User: The target is a NIPSNAP domain-containing protein from Burkholderia.

Target sequence: MFIEHRTYTIRPGKTLEYLDLYGRLGWPAHSEHSVCKGHYYSDVGQLCRVVSMWEYESLEDRAKRGAALRADPRWQEVIPQIASLVTDIQSNLLLPSSFWEETRK

Starting minibinder: GEIDFENIEDPSDWDILEFALQRLMAESLSPKEAIAAYRNFAAMTKEEQRRLFRRMAGNERFREIVRELQGQ

Predicted starting complex, target first:
Amino acid sequence: MFIEHRTYTIRPGKTLEYLDLYGRLGWPAHSEHSVCKGHYYSDVGQLCRVVSMWEYESLEDRAKRGAALRADPRWQEVIPQIASLVTDIQSNLLLPSSFWEETRK
Amino acid sequence: GEIDFENIEDPSDWDILEFALQRLMAESLSPKEAIAAYRNFAAMTKEEQRRLFRRMAGNERFREIVRELQGQ
């Protein structure tokens, strides 16, 4: 199990447009195919950031869920529209700290 | 860094290439045409998609978008 921490930078002034597009079509598709652990945005100053965290069992699980997402008509409709609004993509695969794992058991 | 299309190890690199392709299509095509182009891409095998990205690496605008999405 790992967490994928995704950070998108959105074009200045376009965060609400991104959230509207993603929320209407992207989120229903994405959340049906993957386990979201949090989805947040920052809209103060230069912080045009949308941050989300997704749980996967393995890289194989991530690949299978990604393929299912790409085949979803809701995702297919929204991805070309949001692609012009995103100016930076970062993704990191994170493992839980041992003390966190012990705490949540 | 440069993306190694034969061995994509960074988890974000595939997503960056996919978004760069879609952003390039969105600049050139109508919304309906861009959706159709994405459906065609999604129907490709992973090897076909990798070959497409290799061809797009020769496109200057595509390379610019990739660098931007990498935070460069």

All structures and effects of substitutions here are computed predictions, not measurements.

Would S to Q at position 12 strengthen the binder's predicted grip on the target?

Advisor: No, predicted binding stays roughly where it was. S12, in the binder's first helix, rests against target Q90 and S91, while glutamine keeps only S91. Contacts with target L93, I89 and S84 also fade, at little apparent cost. The starting design remains the parent.

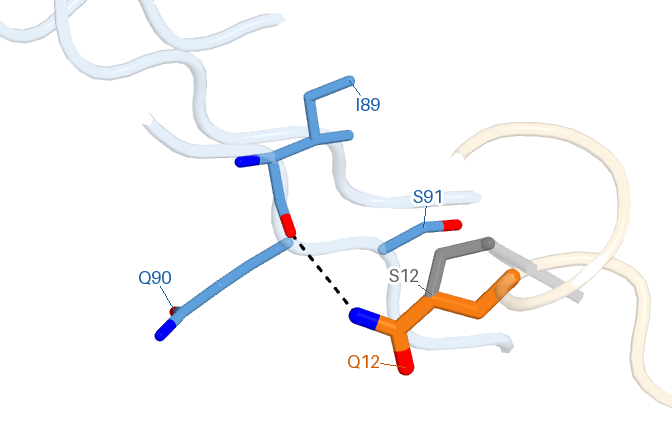
S to Q at position 12, with the old side chain gray, the new one orange, and target I89, Q90 and S91 blue. Here and below, any dashes link polar atoms that lie close in one sampled model; the text counts only contacts that most of the models share.

User: Would Q to A at position 22, with I to A at position 35, be expected to mature affinity?

Advisor: Yes, predicted affinity rises greatly. Binder Q22 only grazes target I79, P80 and A83, whereas A22 settles against I79. In the second helix, A35 keeps isoleucine's contact with target E77. Binder A26 also gains target P80, although packing on L93, S91 and I89 is lost. Smaller side chains may let the helices sit closer, but neither substitution can be credited alone. This variant becomes the parent.

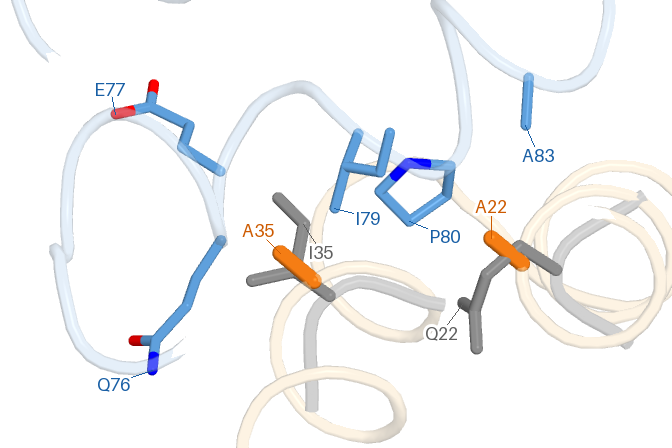
Q to A at position 22 and I to A at position 35, with target E77, I79, P80 and A83.

User: How does predicted binding shift, if at all, with E to R at position 18 and A to L at position 22?

Advisor: It shifts sharply downward in the model. Binder E18 forms a salt bridge with target R70, and arginine replaces that attraction with neighboring positive charges. L22 reaches beyond target I79 to P80 and A83, yet binder L69 loses its backbone hydrogen bond to target I89. Repulsion and crowding may both contribute.

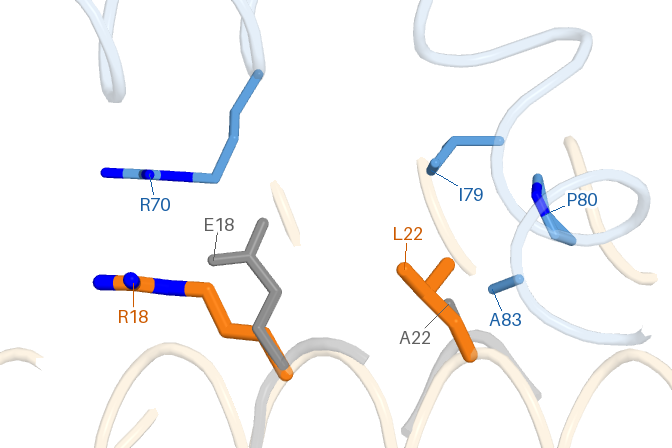
E to R at position 18 and A to L at position 22, with target R70, I79, P80 and A83.

User: Would L to I at position 69 and Q to F at position 70 tighten the modelled grip?

Advisor: No, the modelled grip weakens. L69, in the binder's fourth helix, lies against target V86, T87 and I89 and bonds to the I89 backbone. Isoleucine retains only the I89 packing, perhaps because branching near the backbone fits poorly. Binder Q70 skims target D88, and phenylalanine finds no lasting partner.

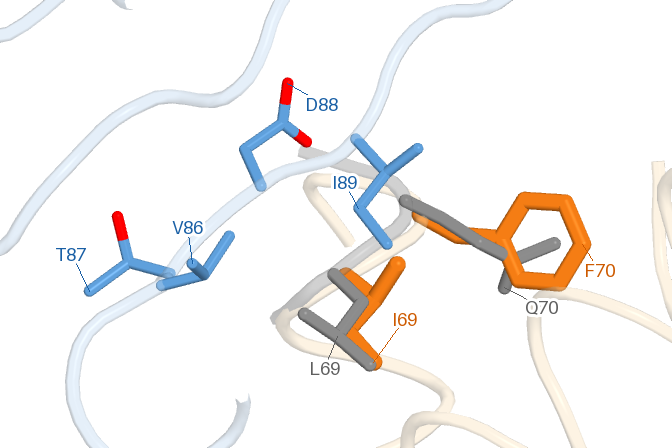
L to I at position 69 and Q to F at position 70, with target V86 through I89.

User: Would E to S at position 18 and A to M at position 22 count as affinity-maturing in the predictions?

Advisor: No, they severely erode predicted affinity. Serine gives up the salt bridge to target R70. Methionine, like leucine, spreads over target I79, P80 and A83, and the backbone bond between binder L69 and target I89 again disappears. That repetition suggests bulk at position 22 disturbs the fit elsewhere.

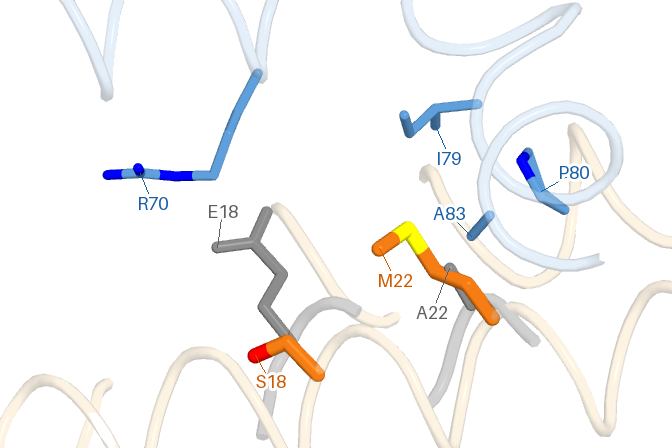
E to S at position 18 and A to M at position 22, with target R70, I79, P80 and A83.

User: How does computed binding respond to S to Q at position 12 with F to Y at position 19?

Advisor: Computed binding shifts upward. Binder Y19 keeps an aromatic ring against target Y8, A83 and I89, trades V86 for I79, and adds a hydrogen bond to Y8. Binder Q12 now bonds to the backbone of target S91. Glutamine alone is neutral in the starting design, which points toward tyrosine, but the changed background leaves that uncertain. Both substitutions join the parent.

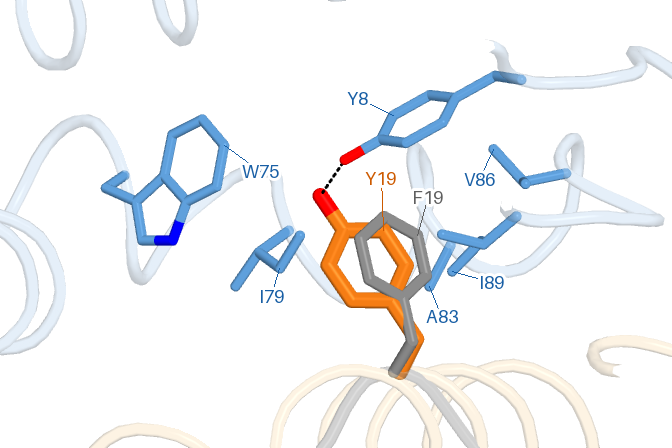
F to Y at position 19, with target Y8, I79, A83, V86 and I89.

User: Would R to E at position 23 and A to D at position 42 strengthen the predicted hold?

Advisor: No, the predicted hold is much weaker. Binder R23 hydrogen-bonds to the backbone of target V86, despite lying near positively charged target R11. Glutamate loses that bond, though binder E23 and E68 both form salt bridges with R11. D42 touches target R70, as alanine does, without pairing charges. The backbone bond may outweigh the new bridges, or aspartate may fit badly.

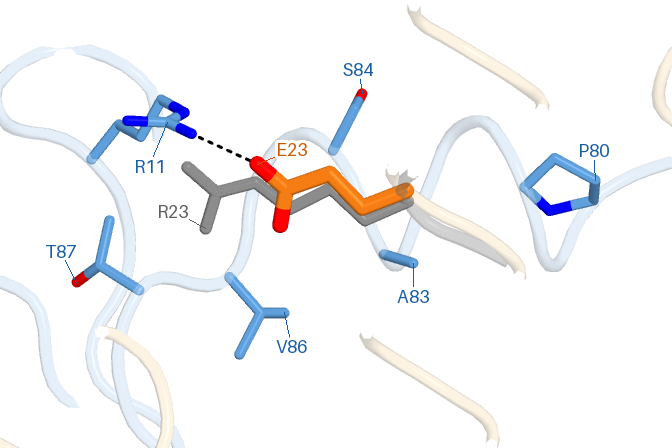
R to E at position 23, with target R11, A83, S84 and V86.

User: Would L to Y at position 69 be expected to mature affinity?

Advisor: Yes, it matures predicted affinity. Tyrosine preserves leucine's packing on target V86, T87 and I89 and the backbone bond to I89, while adding a hydrogen bond to the backbone of target A83. Its ring probably fills leucine's role as its hydroxyl reaches a new partner. Y69 is carried forward.

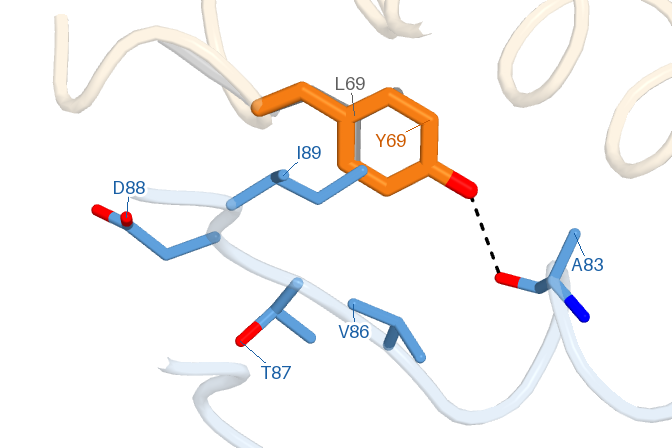
L to Y at position 69, with target A83, V86, T87 and I89.

User: Does modelled binding shift with E to D at position 68 and G to W at position 71?

Advisor: It shifts downward in the model. Binder E68 leans on target T87, which the shorter aspartate hardly reaches. W71, in the binder's tail, meets target Q90, and binder Y69 adds contacts with target V86 and D88. Given these gains, the contacts do not readily explain the decline.

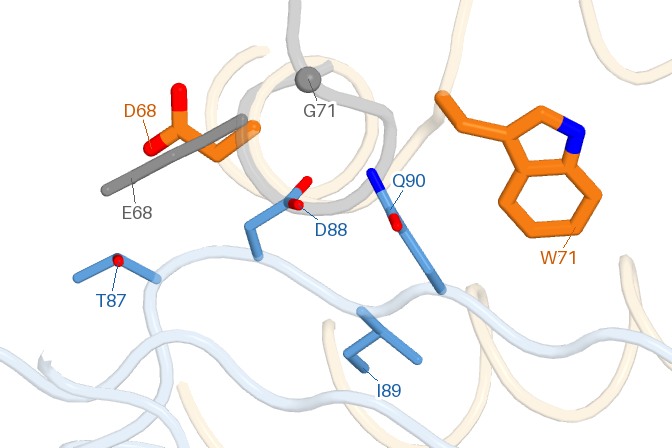
E to D at position 68 and G to W at position 71, with target T87 through Q90.

User: Would G to N at position 71 firm up the predicted grip?

Advisor: No, predicted binding is about the same. Asparagine rests on target D88, which glycine only brushes, but this contact seems to add little. The parent keeps G71.

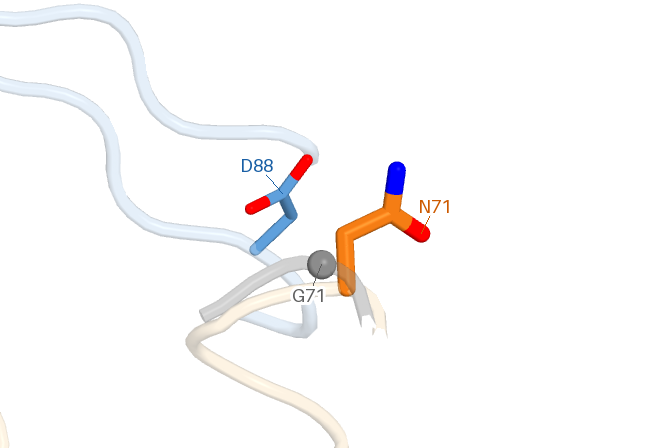
G to N at position 71, with target D88.

User: Would E to Q at position 18 and E to Y at position 68 mature the computed affinity?

Advisor: No, computed affinity erodes. Glutamine is close to glutamate in size but uncharged, so the salt bridge to target R70 goes. Y68 only skirts target T87 and D88, giving up glutamate's packing on T87. Either loss could be responsible.

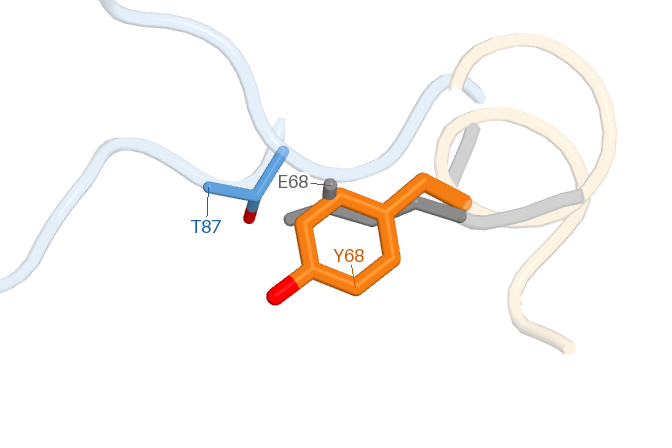
E to Y at position 68, with target T87.

User: What happens to predicted binding with Y to R at position 69?

Advisor: Predicted binding falls steeply. Arginine touches target D88 but loses tyrosine's packing and its bonds to A83 and I89. Binder A22, R23 and E68 lose contacts too. A flexible, charged side chain appears ill suited to this largely nonpolar patch, and the damage seems to spread.

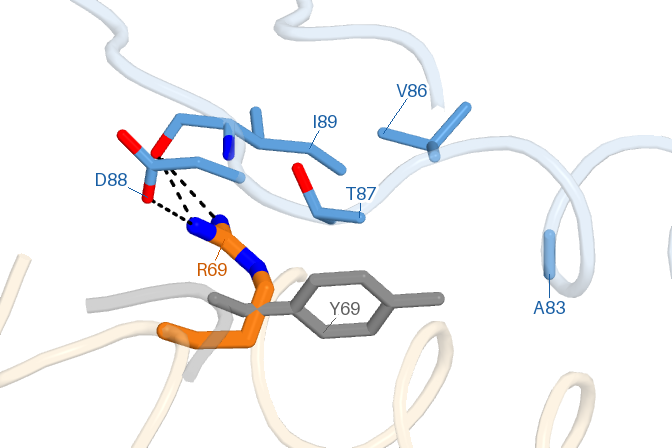
Y to R at position 69, with target A83 and V86 through I89.

User: Would E to K at position 68 and Y to S at position 69 strengthen the modelled grip?

Advisor: No, they greatly weaken it in the model. Serine keeps the backbone bond to target I89 but none of the ring's contacts, and lysine scarcely meets target T87. Binder Y19 also parts from target Y8. The backbone bond apparently needs side-chain packing around it.

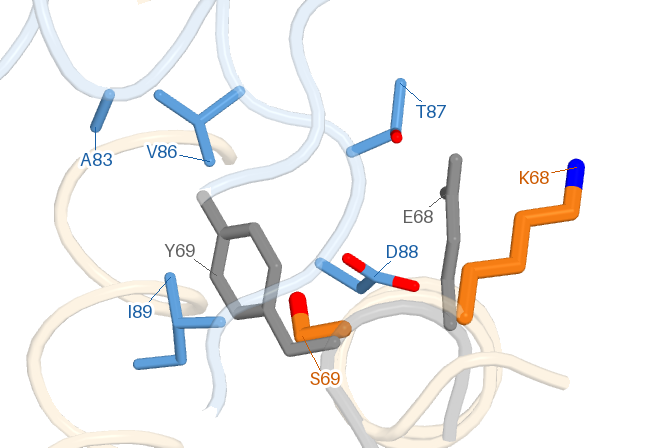
E to K at position 68 and Y to S at position 69, with target A83 and V86 through I89.

User: Would R to V at position 39 and E to K at position 68 be predicted to mature affinity?

Advisor: No, predicted affinity drops heavily. In the parent, binder R39 lies against target Q76, and binder E68 against target T87. The variant cannot be placed reliably on the target, so its contacts offer no explanation.

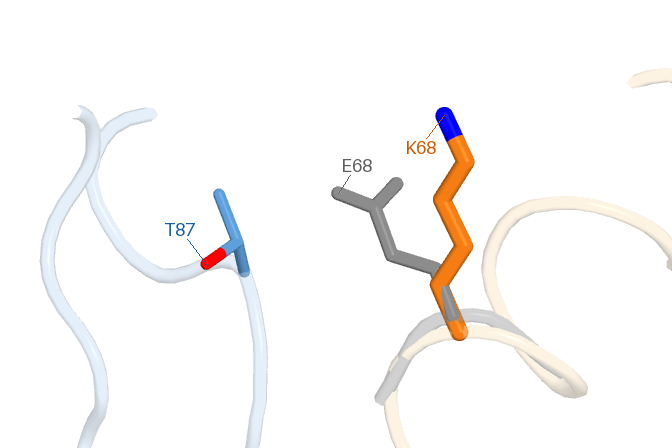
E to K at position 68, overlaid on the parent's pose, with target T87.

User: Which way, if any, does computed binding move with A to P at position 22 and R to L at position 39?

Advisor: It moves far downward in the computation. These substitutions replace the residues touching target I79 and Q76, and no dependable bound arrangement emerges. Proline lacks the backbone hydrogen that helices use for bonding and may distort the first helix, but its effect cannot be separated from losing R39.

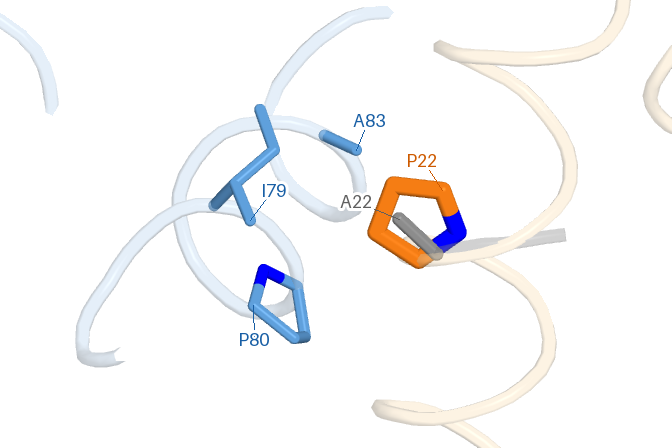
A to P at position 22, overlaid on the parent's pose, with target I79, P80 and A83.

User: Would P to L at position 11 and E to D at position 68 improve the predicted grip?

Advisor: No, the predicted grip loosens. Binder P11 only grazes target R62, while leucine finds target L59. Aspartate again slips from target T87. Both variants carrying D68 decline, hinting that side-chain length matters there, although neither isolates it.

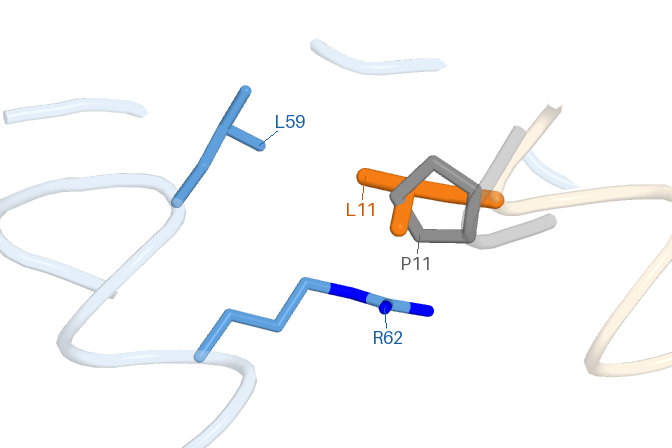
P to L at position 11, with target L59 and R62.

User: Would R to M at position 23 and R to L at position 39 be affinity-maturing in the model?

Advisor: No, modelled affinity erodes badly. Methionine cannot reproduce arginine's side-chain hydrogen bond to the backbone of target V86, and leucine puts a nonpolar group where R39 meets polar target Q76. These are only possible causes, since the variant's placement is too uncertain to read contacts from.

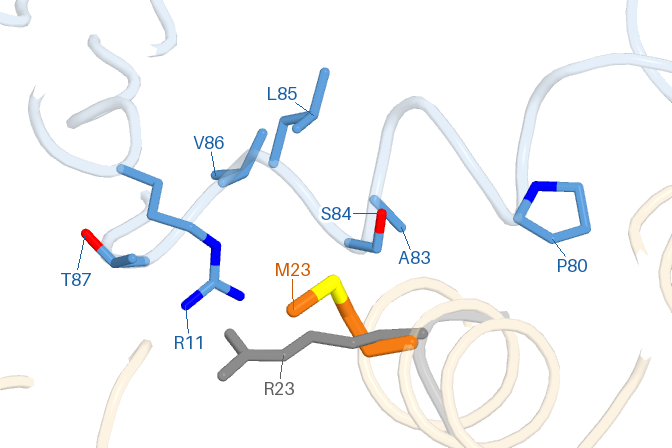
R to M at position 23, overlaid on the parent's pose, with target R11, A83, S84 and V86.

User: How does predicted binding change, if at all, with D to Q at position 15 and R to W at position 39?

Advisor: Predicted binding shifts strongly downward. Binder D15 forms salt bridges with target R6 and R62, despite nearby target E4. Glutamine exchanges them for a hydrogen bond to target Y8, and binder Q12 loses its bond to the target S91 backbone. W39 still touches target Q76, so the lost bridges look the likelier cause, though tryptophan may contribute.

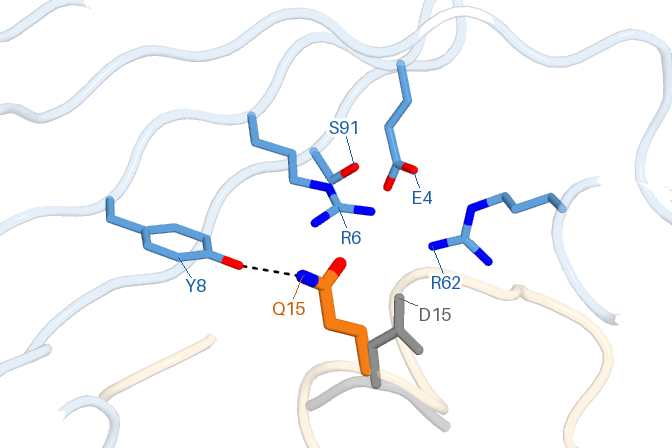
D to Q at position 15, with target E4, R6, Y8 and R62.

User: Would Q to D at position 12 and A to V at position 26 strengthen the computed grip?

Advisor: No, the computed grip is far weaker. Binder Q12 hydrogen-bonds to both the backbone and side chain of target S91, whereas aspartate, shorter and unable to donate such bonds, hardly reaches it. V26 stays on target P80, joined by binder A22, while binder A42 leaves target R70. Valine's bulk may therefore also alter the seating.

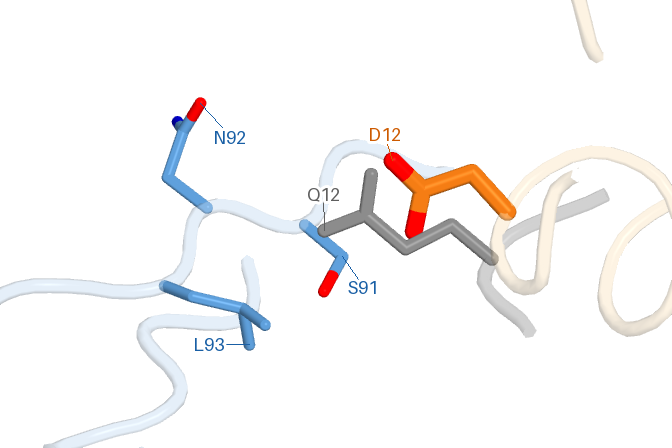
Q to D at position 12, with target S91, N92 and L93.

User: Which design comes out best overall?

Advisor: The best design is the current parent: GEIDFENIEDPQDWDILEYALARLMAESLSPKEAAAAYRNFAAMTKEEQRRLFRRMAGNERFREIVREYQGQ

It carries S to Q at position 12, F to Y at position 19, Q to A at position 22, I to A at position 35 and L to Y at position 69. It is predicted to bind far better than the start, with a confidently modelled interface.

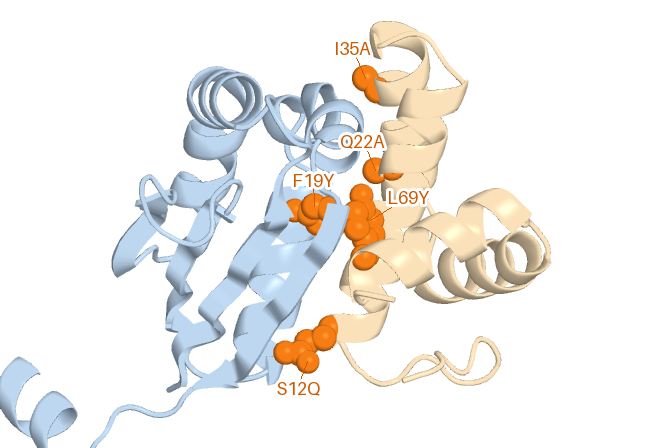
The final complex, with the target pale blue, the binder pale orange, and side chains that differ from the start as orange spheres.

User: What does this target want from a binder?

Advisor: The predictions favor tyrosines at binder positions 19 and 69, combining packing around target I89 with hydrogen bonds to target Y8 and A83, respectively. The evidence is cleanest at 69, where single substitutions isolate the effect. Most other preferences are inferred from pairs.

They also favor acidic binder residues at 15, facing target R6 and R62, and at 18, facing target R70. Binder Q12 and R23 supply hydrogen bonds to the target backbone at S91 and V86. Alanines at 22, 26 and 35 suit the target helix bearing E77, I79 and P80. Binder Y38 lies along that helix too, though it is never varied. Binder R39 and E68, against target Q76 and T87, seem worth keeping, since every variant replacing either fares worse.

The predictions argue against removing the acidic charges at 15 and 18, placing bulk or proline at 22, and putting arginine or serine at 69. Extra contacts seldom appear to help when they come at the cost of existing salt bridges or backbone hydrogen bonds.